Nanobody replacements on the surface of a VOC family protein

The surface covered by this nanobody was a stretch of beta strands and bordering loops on a VOC family protein from Chloroflexota, where aromatic and aliphatic side chains lay alongside several acidic ones. No binding measurements went into this account: every structure and effect was predicted.

Target sequence: MAHQVVHFEIPAEDVQRAVQFYSRLFGWEMEEAPGYPDYYMFDSSGGQELQGGAVQKRQPGMESPVNYISVESVSQMVGRIRELGGEILMDKSPVPGMGWIAIFHDTEGNTFGLWEDDQSAA

Starting nanobody: QVQLQESGGGSVQAGGSLKLSCAASGRTFIVFKMGWFRQAPGQDREFVATIRLSGSTKYADSVKGRFTISRDNAKNTGYLQMNSLKPEDTAVYYCAALVFFPVPFPLLQPYWGQGTQVTVSS

Backbone model:
């Protein structure tokens, strides 16, 4: 399994300002997520691919863009990250019925997410 | 985990019509963007059409005026009406979707169907 970026999150102090910036710069079409005010989904592939992300209000501890990388096992990868000198910020957590996530810092202090597809996650 | 199930493929003579369906099933989710891609033998996968949650559509130039994409949000199902089919439309057609998981942790994730064969005879 290739470890691909499957989602990326762009934090913003002013979400509307950021949405306008990226829409004008890259032509990304932004759509507010139903039920999630001020959370905008986008497709970064230019309309020919399934590469997406979101713009949302900046949160403490997640001050910079975060790429989520697909893995076969969040549990194994968390262990591997610790061995390689990374730091786990949020240990394996469920998205019920869909999969598992974790958040980590690499050795350079960059924040990344992990994603594992698993319909049994609970 | 979201599963995409295609149906409606088959064989027709040139000038004929087919309607493809793609049903997304799984736990609570929103299909932000749904679309069709196709791959003929020995060719790269190519974009055919997409439709966003809002109803906004895009088409490849080669299918404009002949194919119509639509979606039924209540059923989480997309449709591709293919009219005036040509032998050049022969390919495996793949449904694809960007799916938003609003609870408990909002993320967009790409999903692909297994593909359905469309064959257009002279």

Numbering runs sequentially along each chain, without an antibody scheme. Each round made one replacement in the nanobody and was compared with the working design, the best up to that point.

Round 1. P106G removed a CDR3 proline that lay against the target's Tyr39 and hydrogen-bonded to it through the backbone. Predicted binding was about the same, so proline stayed. Glycine lost the packing but made backbone hydrogen bonds to the target's Tyr39 and His7, which may have compensated.

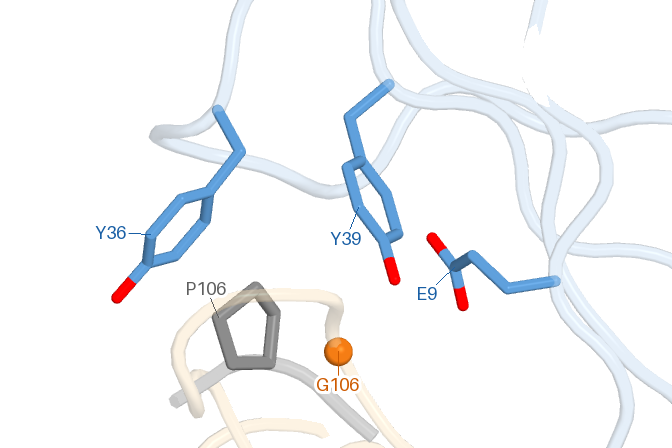
P106G near the target's Tyr36 and Tyr39, with the old side chain gray, the new one orange and target residues blue. The close-ups each come from a single predicted structure, whose polar contacts are dashed; the text follows the consensus of the predictions, so the two can differ.

Round 2. L108F enlarged a CDR3 leucine that touched the target's Met41 and Gly52 and made a backbone hydrogen bond to His7. The modelled interaction got weaker, and the replacement was dropped. No reliable binding arrangement emerged; possibly the ring was too bulky to fit against the strands.

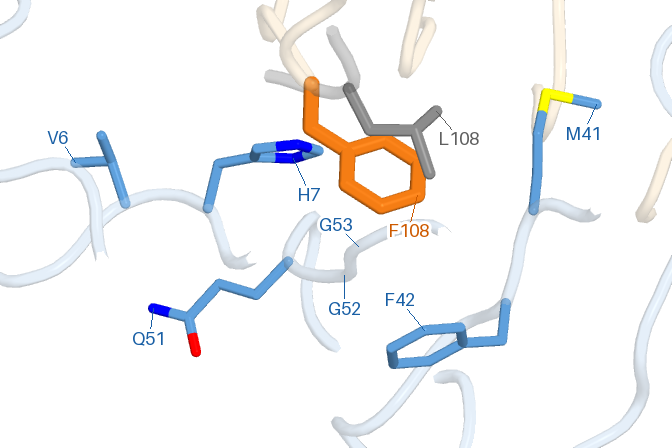
L108F with the target's His7, Met41 and Gly52.

Round 3. F105P replaced a CDR3 phenylalanine resting on the target's Ile101. This was predicted to boost binding, and it entered the working design. Proline kept that contact and also reached the target's Met90. Its ring may have stiffened the loop in a useful shape while still offering a nonpolar surface.

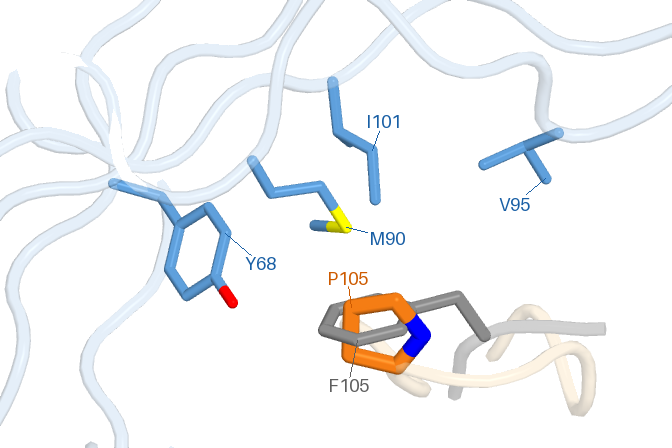
F105P with the target's Met90 and Ile101.

Round 4. F101K put lysine in place of a CDR3 ring that contacted the target's Val95, Met98 and Trp115. Predicted binding was much weaker, and phenylalanine was retained. The complex could not be modelled with confidence, but a charged group would plausibly be a poor match for this hydrophobic patch.

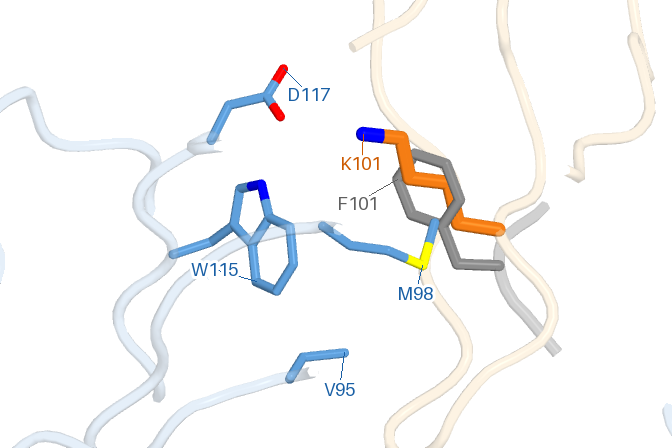
F101K with the target's Val95, Met98 and Trp115.

Round 5. S54D changed a CDR2 serine whose backbone hydrogen-bonded to the target's Glu31. The modelled interaction got stronger, and aspartate was carried forward. It kept the bond and added packing against Glu31, but also brought two negative charges close together. That would normally be unfavorable, so the contacts did not readily explain the gain.

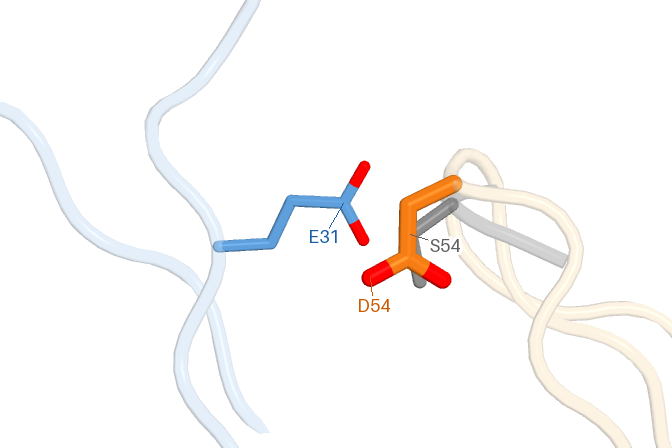
S54D beside the target's Glu31.

Round 6. K58R exchanged a CDR2 lysine that formed a salt bridge with the target's Glu29. Predicted binding hardly moved, and lysine stayed. Arginine made the same bridge, suggesting that either positive side chain could serve.

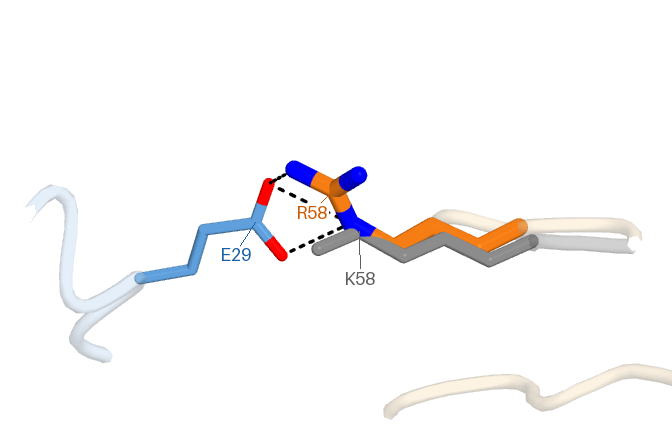
K58R beside the target's Glu29.

Round 7. P110L replaced a CDR3 proline lying against the target's Leu50. It was predicted to diminish binding sharply and was discarded. Leucine still touched Leu50, but the nanobody's Ala96 lost its contact with that residue, and its Phe37 lost contact with the target's Gly47. The larger side chain may have crowded this corner.

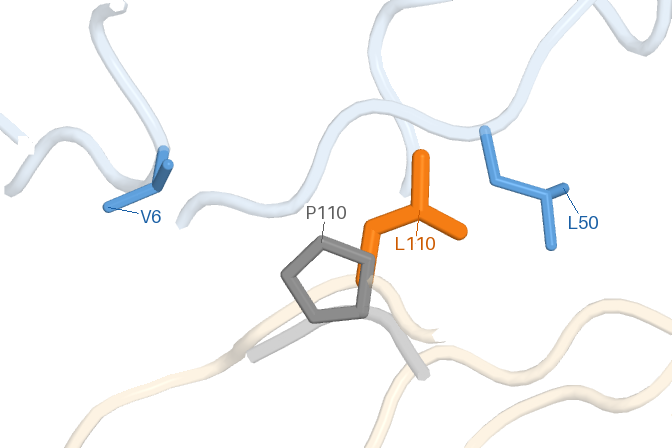
P110L with the target's Val6 and Leu50.

Round 8. I30R introduced arginine at a CDR1 position where isoleucine touched the target's Pro34. The modelled interaction got far weaker, so isoleucine remained. Arginine also reached Pro34, but the nanobody's Phe100 came away from the target's Tyr36 and Tyr39. The long, charged side chain perhaps disturbed that neighboring aromatic cluster.

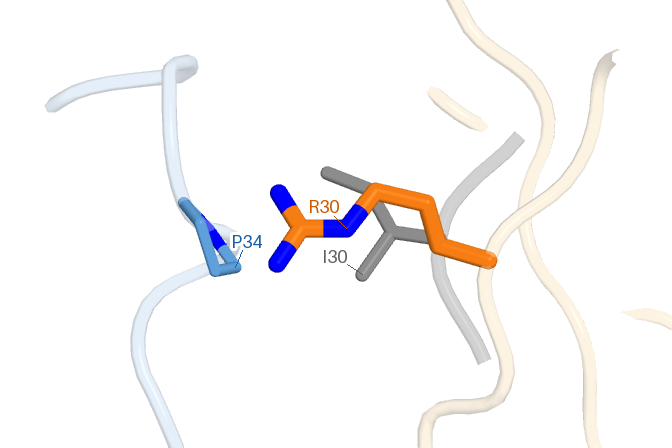
I30R beside the target's Pro34.

Round 9. L107A shortened a CDR3 leucine that sat against the target's His7 and Trp115. Predicted binding was much weaker, and the working design kept leucine. No dependable model of the complex resulted. A methyl group was probably too small to fill the space between those rings.

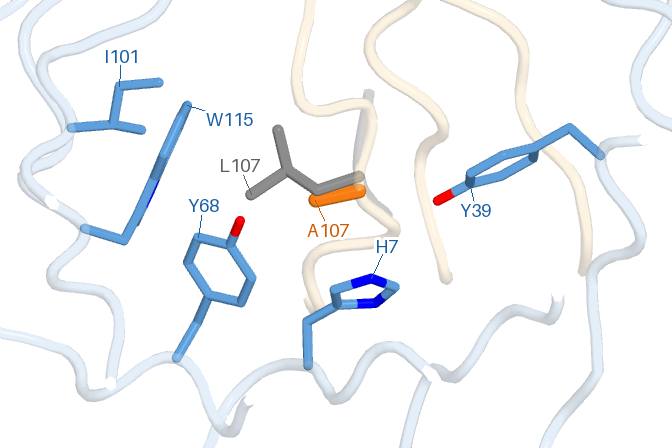
L107A with the target's His7, Tyr68 and Trp115.

Round 10. P110S returned to the CDR3 proline that touched the target's Leu50. Predicted binding was stronger, and serine joined the working design. It preserved the contact and added a hydrogen bond to the backbone of Leu50. Given the leucine result, this position seemed to prefer a compact residue, with the hydroxyl a likely bonus.

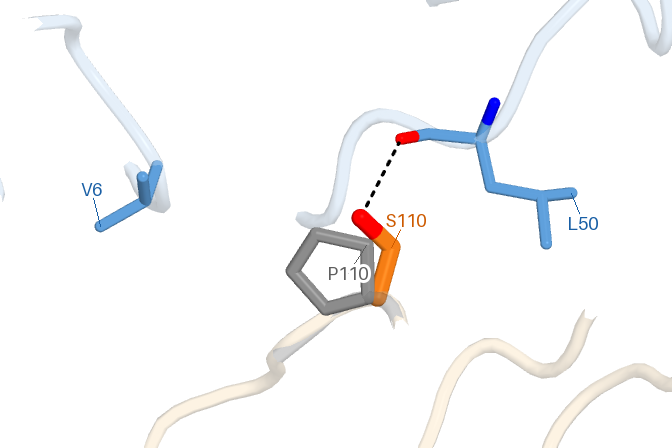
P110S with the target's Val6 and Leu50.

Round 11. L108T changed the CDR3 leucine that now lay on the target's His7 and Met41, with its backbone bonded to His7. The modelled interaction got much weaker, and threonine was rejected. It kept those contacts, touched the target's Gly52 and even added a hydrogen bond to His7, so lost contacts at this position were not the explanation. Since phenylalanine had also fared worse, the site probably favored leucine's particular size and nonpolar shape.

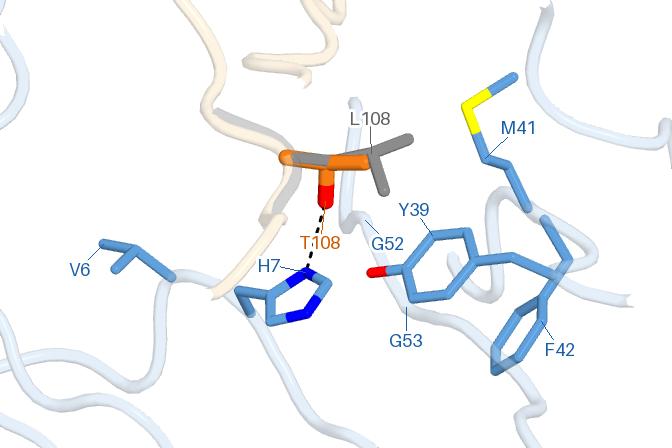
L108T with the target's His7, Met41 and Gly52.

Round 12. R27K swapped a CDR1 arginine that touched the target's Gly97. The modelled interaction was essentially unchanged, and arginine stayed. Lysine made the same contact, so nothing there appeared to depend on arginine's guanidinium group.

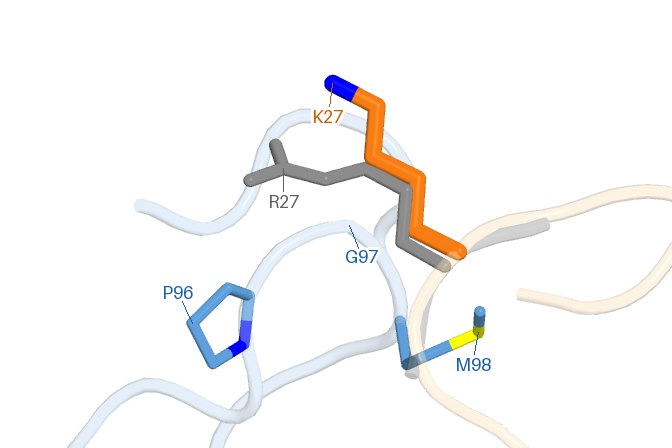
R27K near the target's Pro96, Gly97 and Met98.

Round 13. F101R placed arginine where the CDR3 phenylalanine met the target's Val95, Met98 and Trp115. This was predicted to diminish binding greatly and was not kept. Arginine touched the target's Met98 and Pro96 and hydrogen-bonded to the Pro96 backbone, but lost Val95 and Trp115. The new polar bond apparently could not make up for the hydrophobic packing.

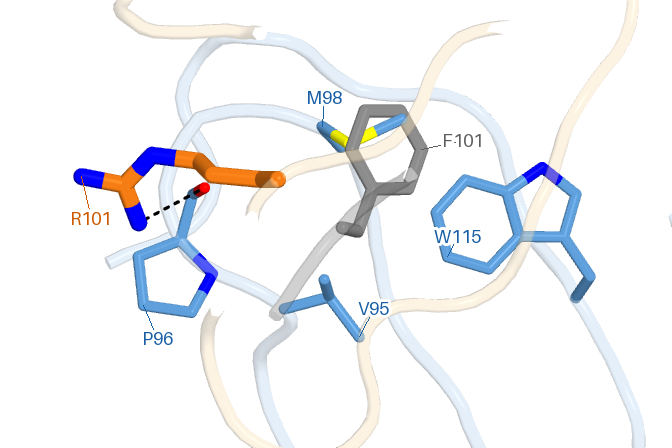
F101R with the target's Val95, Pro96, Met98 and Trp115.

Round 14. P106T replaced the CDR3 proline, which now rested on the target's Tyr36 and Tyr39 and kept its backbone bond to Tyr39. Predicted binding was weaker, so proline remained. Threonine preserved these contacts and added a hydrogen bond to Tyr39, leaving the decline without an obvious cause. As glycine had been tolerated earlier, a branched side chain may have suited this bend poorly.

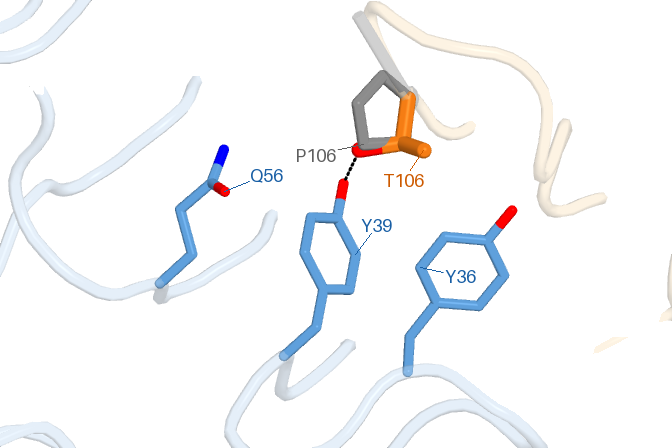
P106T with the target's Tyr36 and Tyr39.

Round 15. F101K was tried on the updated working design, where phenylalanine still contacted the target's Val95, Met98 and Trp115. The modelled interaction got weaker, and lysine was again set aside. This time it could be placed, touching Met98 and Trp115 but missing Val95. All the results at this position suggested a preference for a hydrophobic ring over a flexible cation.

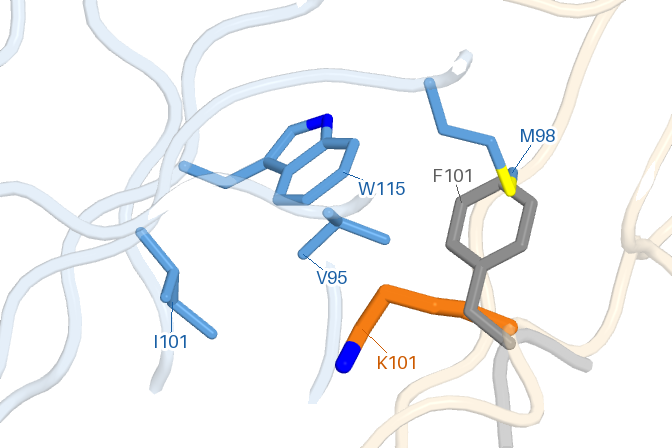
F101K with the target's Val95, Met98, Ile101 and Trp115.

Round 16. L98P replaced a leucine near the start of CDR3 that touched the target's Asp43, Leu50, Gln51 and Gly52. Predicted binding became far weaker, and leucine was retained. The resulting arrangement was too uncertain to interpret. Proline has less reach and no backbone NH, so it may have both removed packing and distorted the base of the loop.

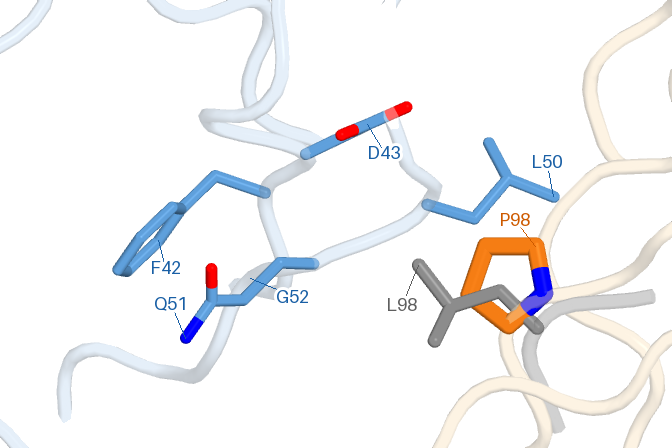
L98P with the target's Asp43, Leu50, Gln51 and Gly52.

Round 17. L53F enlarged a CDR2 leucine in contact with the target's Glu31 and Pro34. It made little difference to predicted binding and was not adopted. Phenylalanine touched Pro34 but no longer Glu31, suggesting that there was room for a ring but no benefit from it.

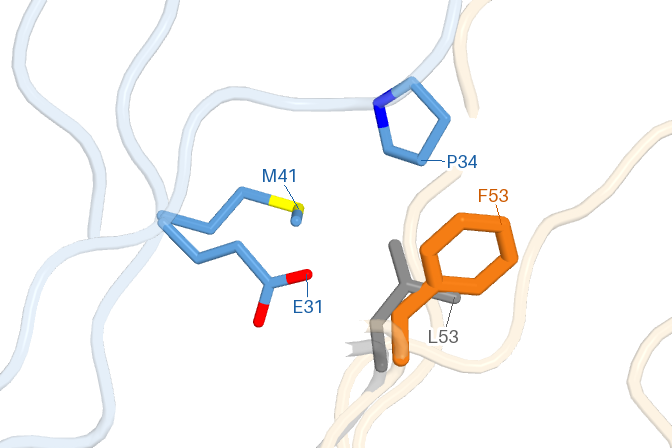
L53F with the target's Glu31 and Pro34.

Round 18. F100K replaced the CDR3 phenylalanine nestled among the target's Ala33, Tyr36, Tyr39 and Met41. The modelled interaction got much weaker, and phenylalanine stayed. No trustworthy arrangement was found; most likely, lysine could not stand in for a ring in this largely nonpolar pocket.

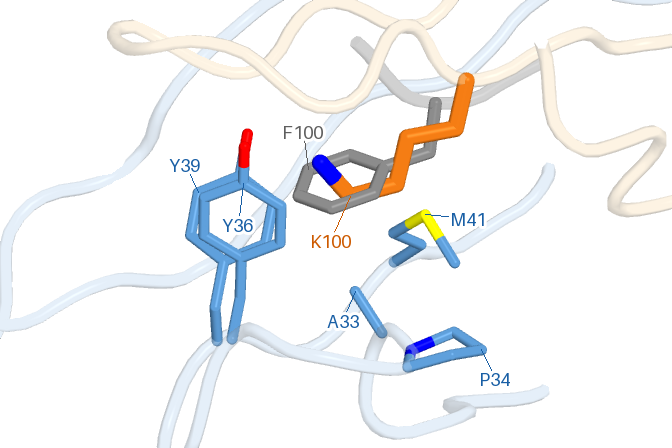
F100K with the target's Ala33, Tyr36, Tyr39 and Met41.

The best design overall came from round 10 and combined F105P, S54D and P110S. Its predicted binding was much stronger than that of the starting nanobody, and its interface was modelled with confidence.

Final nanobody: QVQLQESGGGSVQAGGSLKLSCAASGRTFIVFKMGWFRQAPGQDREFVATIRLDGSTKYADSVKGRFTISRDNAKNTGYLQMNSLKPEDTAVYYCAALVFFPVPPPLLQSYWGQGTQVTVSS

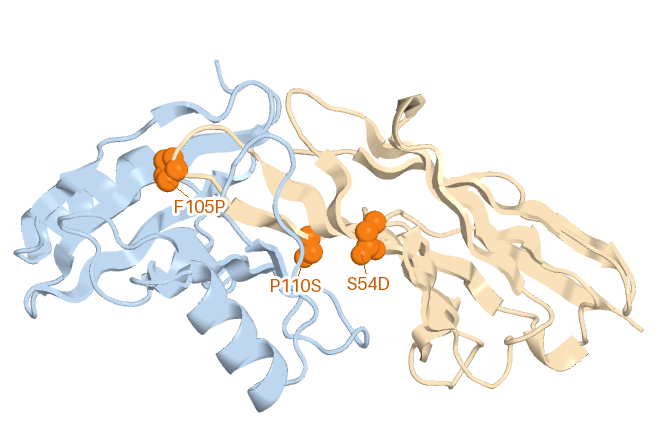
The final complex, with the target pale blue, the nanobody pale orange and the side chains that differ from the start as orange spheres.

For this target, the predictions favored a hydrophobic CDR3 as the core of the interface. The nanobody's Phe100 sat against the target's Tyr36, Tyr39 and Met41, and its Phe101 against Val95, Met98 and Trp115. Leucines suited nanobody positions 98, 107 and 108, covering the target's surface around Gly52, Trp115 and His7. Compact residues did best nearby: proline at 105, proline or glycine at 106, and serine at 110, where it could bond to the target's Leu50 backbone.

Outside CDR3, the predictions favored keeping the nanobody's Ile30 against the target's Pro34, and preferred aspartate to serine at 54 for unclear reasons. Positive nanobody residues paired with the target's Glu29, Glu31 and Asp43, and conservative swaps at nanobody positions 27, 53 and 58 were tolerated. The changes to avoid were positive charges at 30, 100 and 101, proline at 98, threonine at 106, alanine at 107, phenylalanine or threonine at 108, and leucine at 110. An extra hydrogen bond was no guarantee of stronger predicted binding, and a good nonpolar fit usually appeared to matter more.